Mutating a minibinder against dUTP diphosphatase

The starting design is a helical minibinder of 64 residues that lays its third and fourth helices against a patch of strands and loops on dUTP diphosphatase. All structures here are computed, and each effect on binding is a judgement drawn from a modelled interface rather than a measurement.

Target sequence: MTTSLMRSQTGSARGDTGRRTMLVSIKLDDGAYLPDRAHSTDAGADIRTPEPVVVMPNGSAVVKTGVHVQLPSGTVGIIKSKSGLNVKHNITSEGVIDEGYSGEIVVKLYNHGNRCVSFDRGDKVSQLLIVPVLYPSYIQVEEIAGGDRGNNGFGSTGR

Starting design: MTAEELRKLIDDPEFMKALELIVDGKYEEAAKLIYANFMPAESMRGKELAVALVKLANELQDEQ

Backbone model:
Amino acid sequence: MTTSLMRSQTGSARGDTGRRTMLVSIKLDDGAYLPDRAHSTDAGADIRTPEPVVVMPNGSAVVKTGVHVQLPSGTVGIIKSKSGLNVKHNITSEGVIDEGYSGEIVVKLYNHGNRCVSFDRGDKVSQLLIVPVLYPSYIQVEEIAGGDRGNNGFGSTGR
Amino acid sequence: MTAEELRKLIDDPEFMKALELIVDGKYEEAAKLIYANFMPAESMRGKELAVALVKLANELQDEQ
Repeated sequence: MTTSLMRSQTGSARGDTGRRTMLVSIKLDDGAYLPDRAHSTDAGADIRTPEPVVVMPNGSAVVKTGVHVQLPSGTVGIIKSKSGLNVKHNITSEGVIDEGYSGEIVVKLYNHGNRCVSFDRGDKVSQLLIVPVLYPSYIQVEEIAGGDRGNNGFGSTGR
Repeated sequence: MTAEELRKLIDDPEFMKALELIVDGKYEEAAKLIYANFMPAESMRGKELAVALVKLANELQDEQ
């Protein structure tokens, strides 16, 4: 098997058979929880807090998760809100984890509501998605070739 | 909860103050006191107490 043939086959073997056979290395600090999916087709793995958390109204809290992830080559880690926390409790979170980052994943929870929200140790506070990402080099040009949208990216008014 | 745990809570003046604020319906004051006194403690127990008080406050507020 030549090197080029092996490269041409890399995606098909994993893409066809399985998300459950793709392994991502994780290190857990003491008291940390392994991210996992409640259902095998959930986009993200649940992140649980190792400590109790209180988030003040219109405030935020930083959660040190104790989770360290080795992202696969060509991927990014995305911290995203859980929809139930957002819809029911006004809690959001977001973040970008670069390939090669081996430090502790830290989640910042924002409370957009007017009431305190609390979490017990082990409660789900956010989720981690691992998605393919491109690393382009950018070349400056004078104009962008027209597509279907042209300059209409902000609606018909341009805003 | 054991009687020993309950005795410790009753003897904690910040816990009793937070509870009084919650009972009096002063939820914003209660939340500020709970956050200031129990969340910085660096102890798991202090933080668990803060969460318990917040849950109680939210339950009572929902009954209003």

On helix 3, binder Ala31, Tyr35 and Met39 cover target Val53, Val54 and Met56. On helix 4, binder Met44, Lys47, Glu48 and Val51 surround target Pro52, and binder Val54 meets the target valine of the same number. Binder Asn58 hydrogen bonds to target Arg115 and Cys116, while binder Lys47, Lys55 and Asp62 form salt bridges with target Glu51, Asp120 and Arg115, respectively. All mutations are in the binder, and each new design is built from and compared with the working design, the best one so far.

The first design combines Glu28Asp and Gln61Glu, a change that seems to help predicted binding. Binder Gln61, near the end of helix 4, only rests against target Arg115, whereas the similarly sized glutamate forms a salt bridge with it. Binder Asp28 on helix 3 grazes target Asn114, where Glu28 had no lasting contact. The new charge pair is a plausible source of the gain, although neither mutation is tested alone. Both enter the working design.

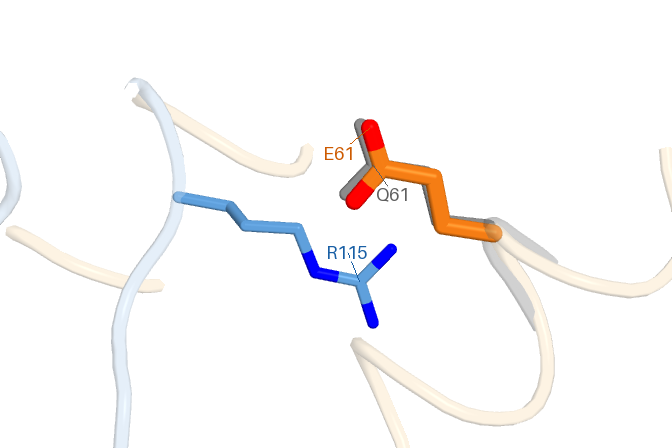
Gln61Glu is shown beside target Arg115, with the old side chain in gray, the new one in orange and the target in blue. Here and below, any dashes link polar atoms that lie close in one sampled model; a bond that most other predictions lack is treated as absent in the text.

In the next design, Ala31Pro and Tyr35Gly sharply lower predicted binding. Binder Ala31 lightly touches target Met56 and Cys116, and binder Tyr35 lies on target Val54 and Met56, but the mutant cannot be placed reliably. Proline and glycine both tend to destabilize helices, so the pair may disturb helix 3 as well as remove the ring that covers this hydrophobic patch. Neither is kept.

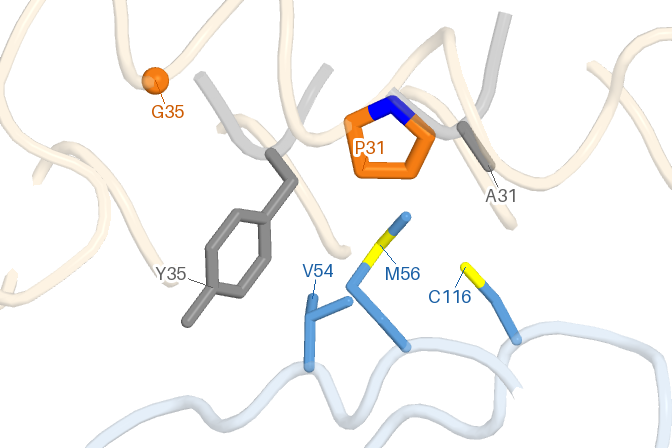
Ala31Pro and Tyr35Gly are laid onto the earlier pose, with target Val54, Met56 and Cys116.

For Tyr35Phe with Asn58Thr, the computed verdict is strongly unfavorable, and the pair is dropped. Binder Asn58 sits against target Arg115 and hydrogen bonds both to it and to the backbone of target Cys116. The mutant has no dependable binding position. Phenylalanine removes only a hydroxyl, whereas the short, branched threonine removes the amide, which makes position 58 the likelier, though unproven, cause.

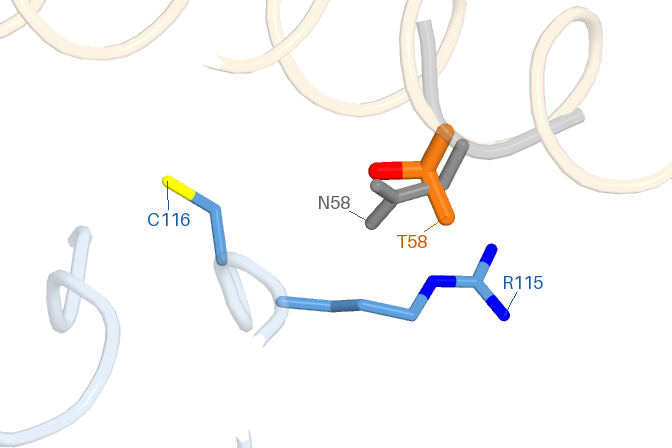
Asn58Thr is shown with target Arg115 and Cys116.

With Met44Ala and Asn58Asp present, the binder's hold is expected to loosen greatly. No trustworthy complex emerges, so the explanation rests on the old contacts. Alanine probably cannot reach target Glu51, Pro52 and Arg121 as binder Met44 does. Aspartate at binder position 58 might attract target Arg115, but its side chain cannot donate a hydrogen bond as asparagine's can. The working design stays as it is.

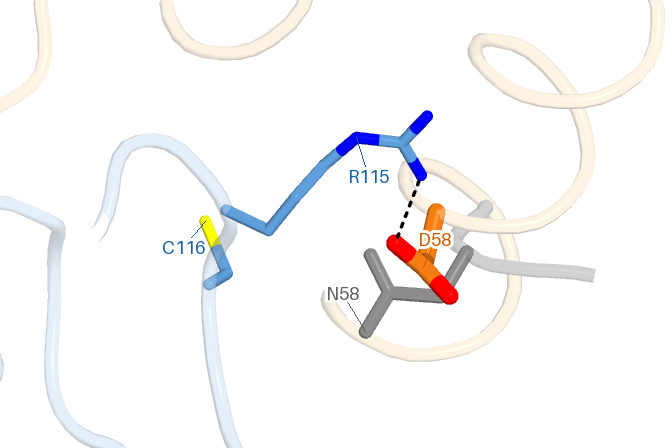
Asn58Asp appears beside target Arg115 and Cys116.

The Met39Ile and Asp62Trp mutations seem to hurt modelled binding badly. Binder Met39 lies across target Val53 and Val54, and binder Asp62 pairs with target Arg115; after mutation, the binder's placement is uncertain. Branched isoleucine may fit the strand less well than flexible methionine, and tryptophan trades a complementary charge for bulk. Either could be responsible, and both are discarded.

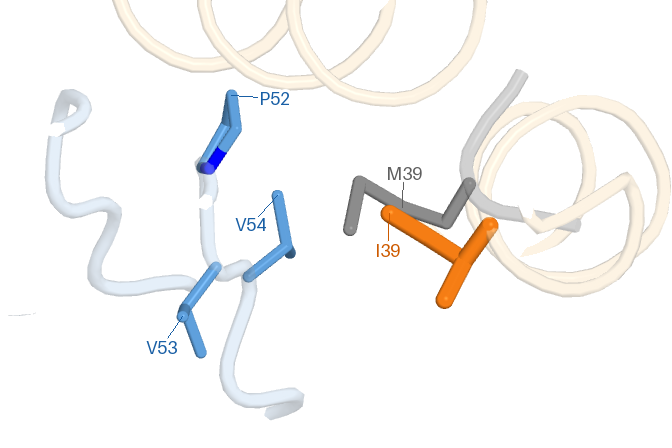
Met39Ile is shown with target Pro52, Val53 and Val54.

Tyr35Leu with Gly46Lys keeps predicted binding about steady. Binder Leu35 retains the tyrosine's contact with target Met56 but loses that with target Val54, and binder position 46 makes no sustained contact as either residue. An aromatic ring therefore appears dispensable at binder position 35. With no clear gain, the mutations are not carried forward.

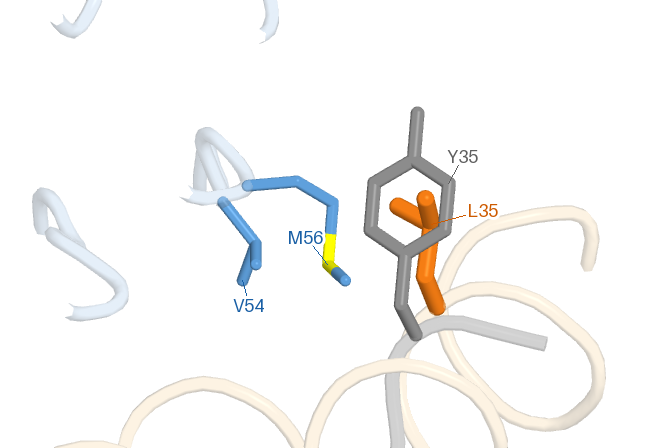
Tyr35Leu is shown with target Val54 and Met56.

For Lys47Pro together with Lys55Glu, the predicted effect on binding is very unfavorable. The two binder lysines form salt bridges with target Glu51 and Asp120, and the first also leans on target Pro52. The mutant finds no convincing orientation, perhaps because proline removes one charge pair and strains helix 4 while glutamate turns the other pair into a repulsion. Both lysines stay.

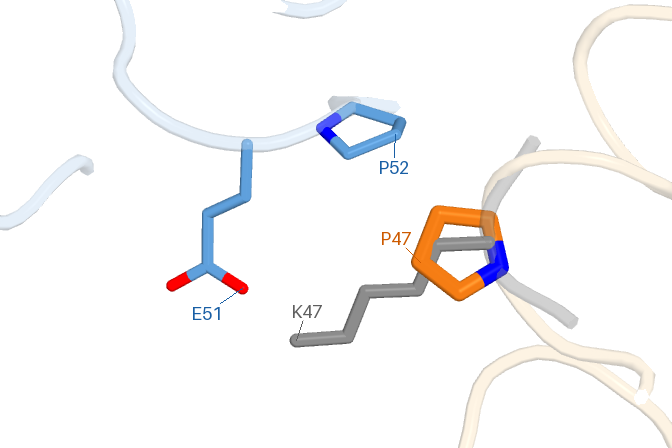
Lys47Pro is laid onto the earlier pose, with target Glu51 and Pro52.

When Ala50Arg and Val54Phe are present, the modelled hold on the target loosens severely. Binder Ala50 just reaches target Val54, and binder Val54 fits against target Val54 and Ser118. Both replacements are much larger and may crowd the space between helix 4 and the target strands, although the mutant complex is too uncertain to show this. The pair is set aside.

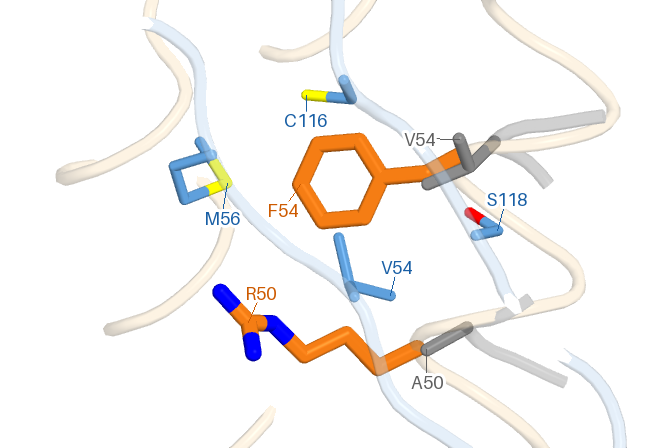
Val54Phe and Ala50Arg are shown with target Val54, Met56, Cys116 and Ser118.

The combination of Lys32Arg, Tyr35His and Ala41Ser seems to help computed binding. Binder Lys32 only brushes target Met56, whereas Arg32 settles against it. Binder His35 keeps the tyrosine's contacts with target Val54 and Met56, and binder position 41, in a loop, has no regular partner before or after. Fuller coverage of the methionine by arginine's flat guanidinium group could explain the gain, but the contributions are not separated. All three join the working design.

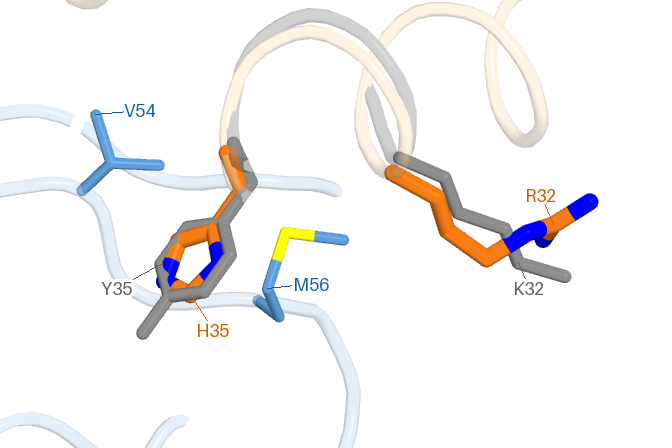
Tyr35His and Lys32Arg are shown with target Val54 and Met56.

Next, Ala36Asp and Ala50Gly raise predicted binding. Binder position 36 has no persistent target contact in either form, and binder Gly50 gives up the alanine's faint touch on target Val54. Elsewhere, binder Ala31, Met39 and Lys47 gain packing against target Met56, Pro52 and Glu51, respectively, while binder His35 loses target Val54. The binder may be seating itself a little differently, since the mutated residues' own contacts do not explain the gain. Both mutations are carried forward.

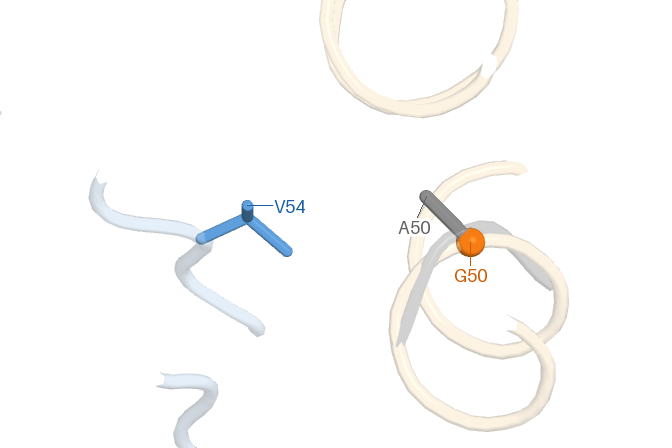
Ala50Gly is shown with target Val54.

For Ala31Asp, Met44Leu and Lys47Tyr, the computed verdict is heavily unfavorable. In the working design, binder Ala31 nestles against target Met56 and Cys116, binder Met44 against target Pro52 and Arg121, and binder Lys47 against target Glu51 and Pro52. The mutant has no well-defined placement. Aspartate may bury a charge among nonpolar side chains, leucine has less reach than methionine, and tyrosine removes a positive charge beside an acid. These possible causes cannot be told apart, and none of the mutations is kept.

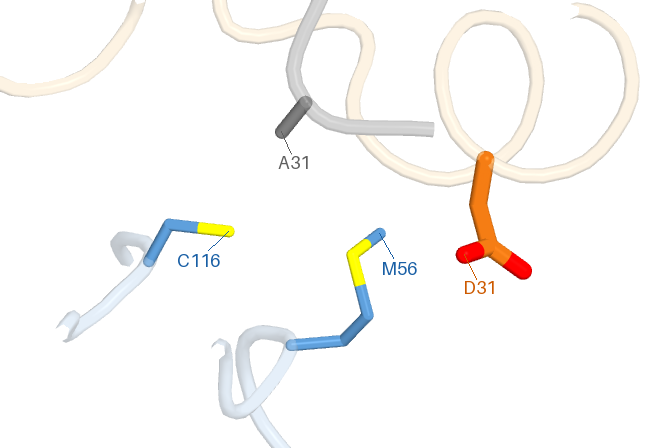
Ala31Asp is laid onto the earlier pose, with target Met56 and Cys116.

With Lys8Glu and Val54Ile in place, the binder's hold is expected to stay about the same. Binder position 8, on helix 1, does not engage the target. Binder Ile54 keeps target Val54 and Ser118 and also reaches target Cys116. Binder His35 and Glu61 gain packing with target Val54 and Arg115, but binder Ala31 and Val51 lose target Cys116 and Phe119, respectively. The gains and losses may cancel, and the working design is unchanged.

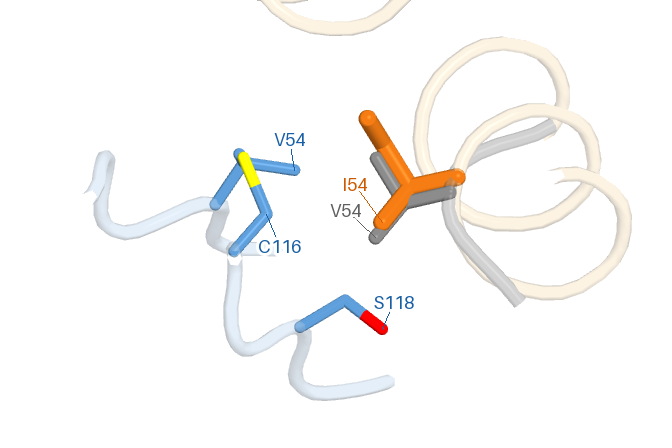
Val54Ile is shown with target Val54, Cys116 and Ser118.

The His35Met and Asn58Glu mutations seem to hurt predicted binding greatly. Binder Met35 holds target Met56 and adds target Val54, but binder Glu58 only skims target Arg115 and Cys116, without the asparagine's hydrogen bonds. Binder Ala31, Met39 and Val51 also lose target Cys116, Pro52 and Phe119, respectively. The lost hydrogen bonds are the likelier cause, suggesting again that an acid cannot stand in for the amide. Neither mutation is retained.

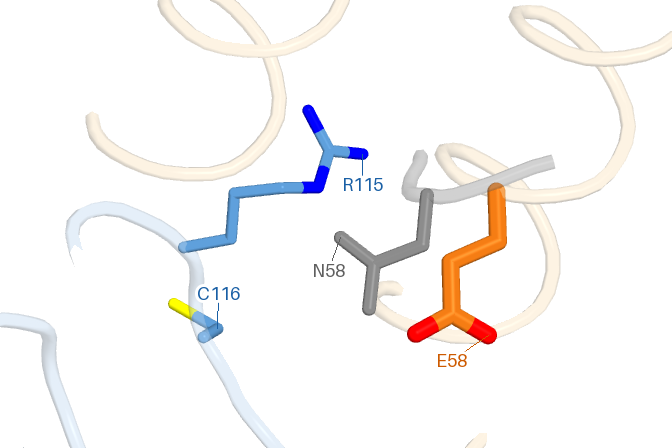
Asn58Glu is shown with target Arg115 and Cys116.

Together, Met44Ala and Val51Ala lower computed binding by a wide margin. Binder Ala44 no longer reaches target Pro52 or Arg121. Binder Ala51 makes a backbone hydrogen bond to target Ser118 but loses the valine's packing with target Pro52, Ser118 and Phe119. Binder Glu48 picks up contact with target Pro52, which apparently does not make up for the lost nonpolar surface. The larger side chains stay.

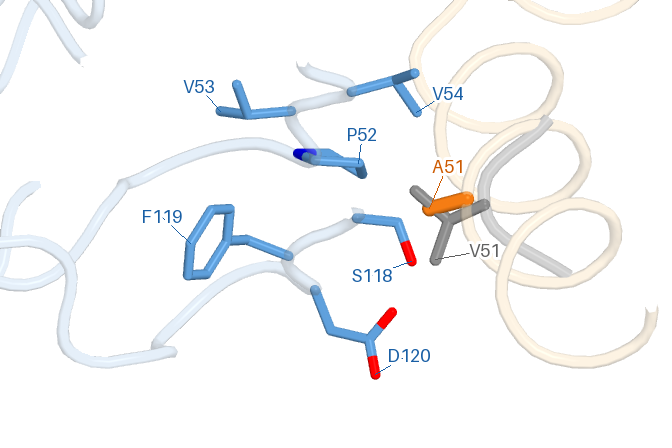
Val51Ala is shown with target Pro52, Val53, Val54, Ser118, Phe119 and Asp120.

For Val51Pro with Asn58Asp, the predicted verdict is strongly unfavorable, and both are rejected. The mutant cannot be positioned with any certainty. Proline may distort helix 4 just where binder Val51 meets target Pro52, Ser118 and Phe119, while aspartate may upset the hydrogen bonds to target Arg115 and Cys116.

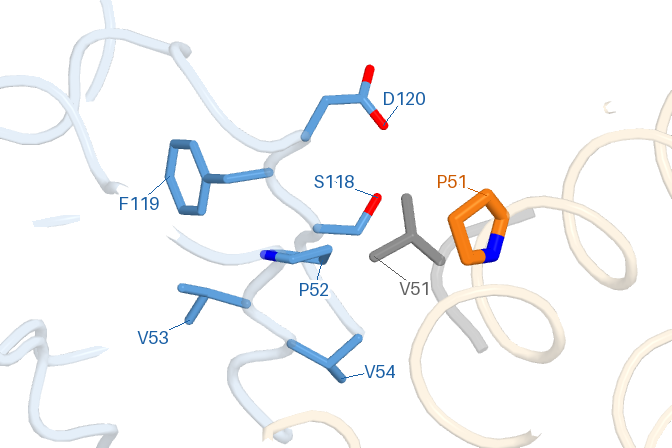
Val51Pro is laid onto the earlier pose, with target Pro52, Val53, Val54, Ser118, Phe119 and Asp120.

When Glu20Asp accompanies Val54Ile, the modelled hold is essentially unchanged. Binder position 20, on helix 2, has no stable target contact, and binder Ile54 again adds target Cys116. Binder His35 and Glu61 gain packing with target Val54 and Arg115, while binder Asn58 loses its packing with that arginine. The extra methyl group appears tolerated without clear benefit, and the pair is not adopted.

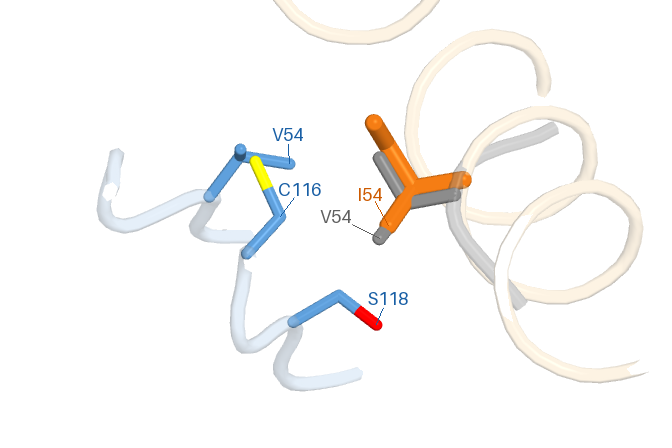
Val54Ile appears beside target Val54, Cys116 and Ser118.

The Pro40Ser, Val54Ile and Glu59Lys mutations seem to do little to predicted binding. Binder positions 40, in a loop, and 59, on helix 4, make no lasting target contact before or after. Binder Ile54 once more extends to target Cys116, and binder Glu61 gains packing with target Arg115. These added contacts bring no evident advantage, so the working design stands.

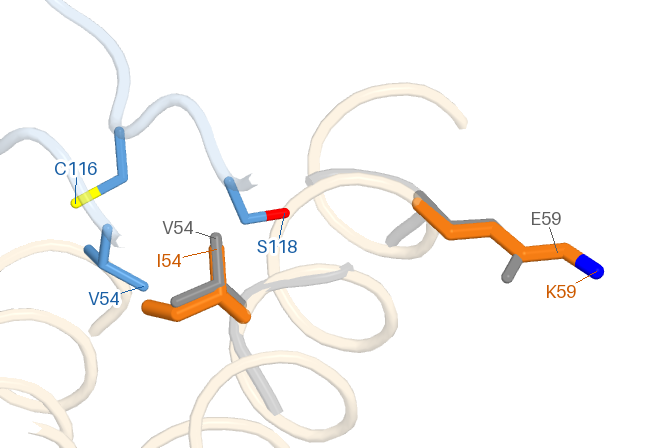
Val54Ile and Glu59Lys are shown with target Val54, Cys116 and Ser118.

The best design overall carries Glu28Asp, Lys32Arg, Tyr35His, Ala36Asp, Ala41Ser, Ala50Gly and Gln61Glu. It is predicted to bind far better than the starting design, and its interface is modelled with confidence.

Final design: MTAEELRKLIDDPEFMKALELIVDGKYDEAARLIHDNFMPSESMRGKELGVALVKLANELEDEQ

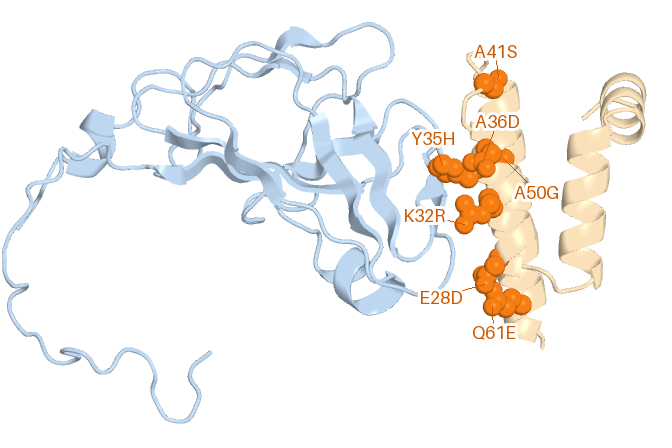
The whole final complex is shown with the target in pale blue, the binder in pale orange and the side chains that differ from the start as orange spheres.

Against this target, the predictions favor a closely fitted nonpolar center with polar partners at its edges, although the role of any one position is inferred from mutations made in groups. Binder Met39, Met44 and Val51 supply hydrophobic bulk around target Pro52, and valine or isoleucine suits binder position 54 against target Val54 and Ser118. Target Met56 is best covered by a small residue at binder position 31, arginine at 32 and a substantial side chain at 35, where histidine, tyrosine and leucine all appear compatible. Binder position 50 fares best when small.

At the edges, the predictions favor asparagine at binder position 58 for its hydrogen bonds to target Arg115 and the backbone of target Cys116; every design that replaces it fares far worse. They also favor binder Lys47 and Lys55 opposite target Glu51 and Asp120, and binder Asp62 opposite target Arg115. Glutamate at binder position 61 accompanies a gain, but its salt bridge is not among the final contacts. The predictions disfavor proline in the contacting helices, charge at binder position 31, bulky residues at 50 and 54, trimming 44 and 51 to alanine, and removing or reversing the complementary charges.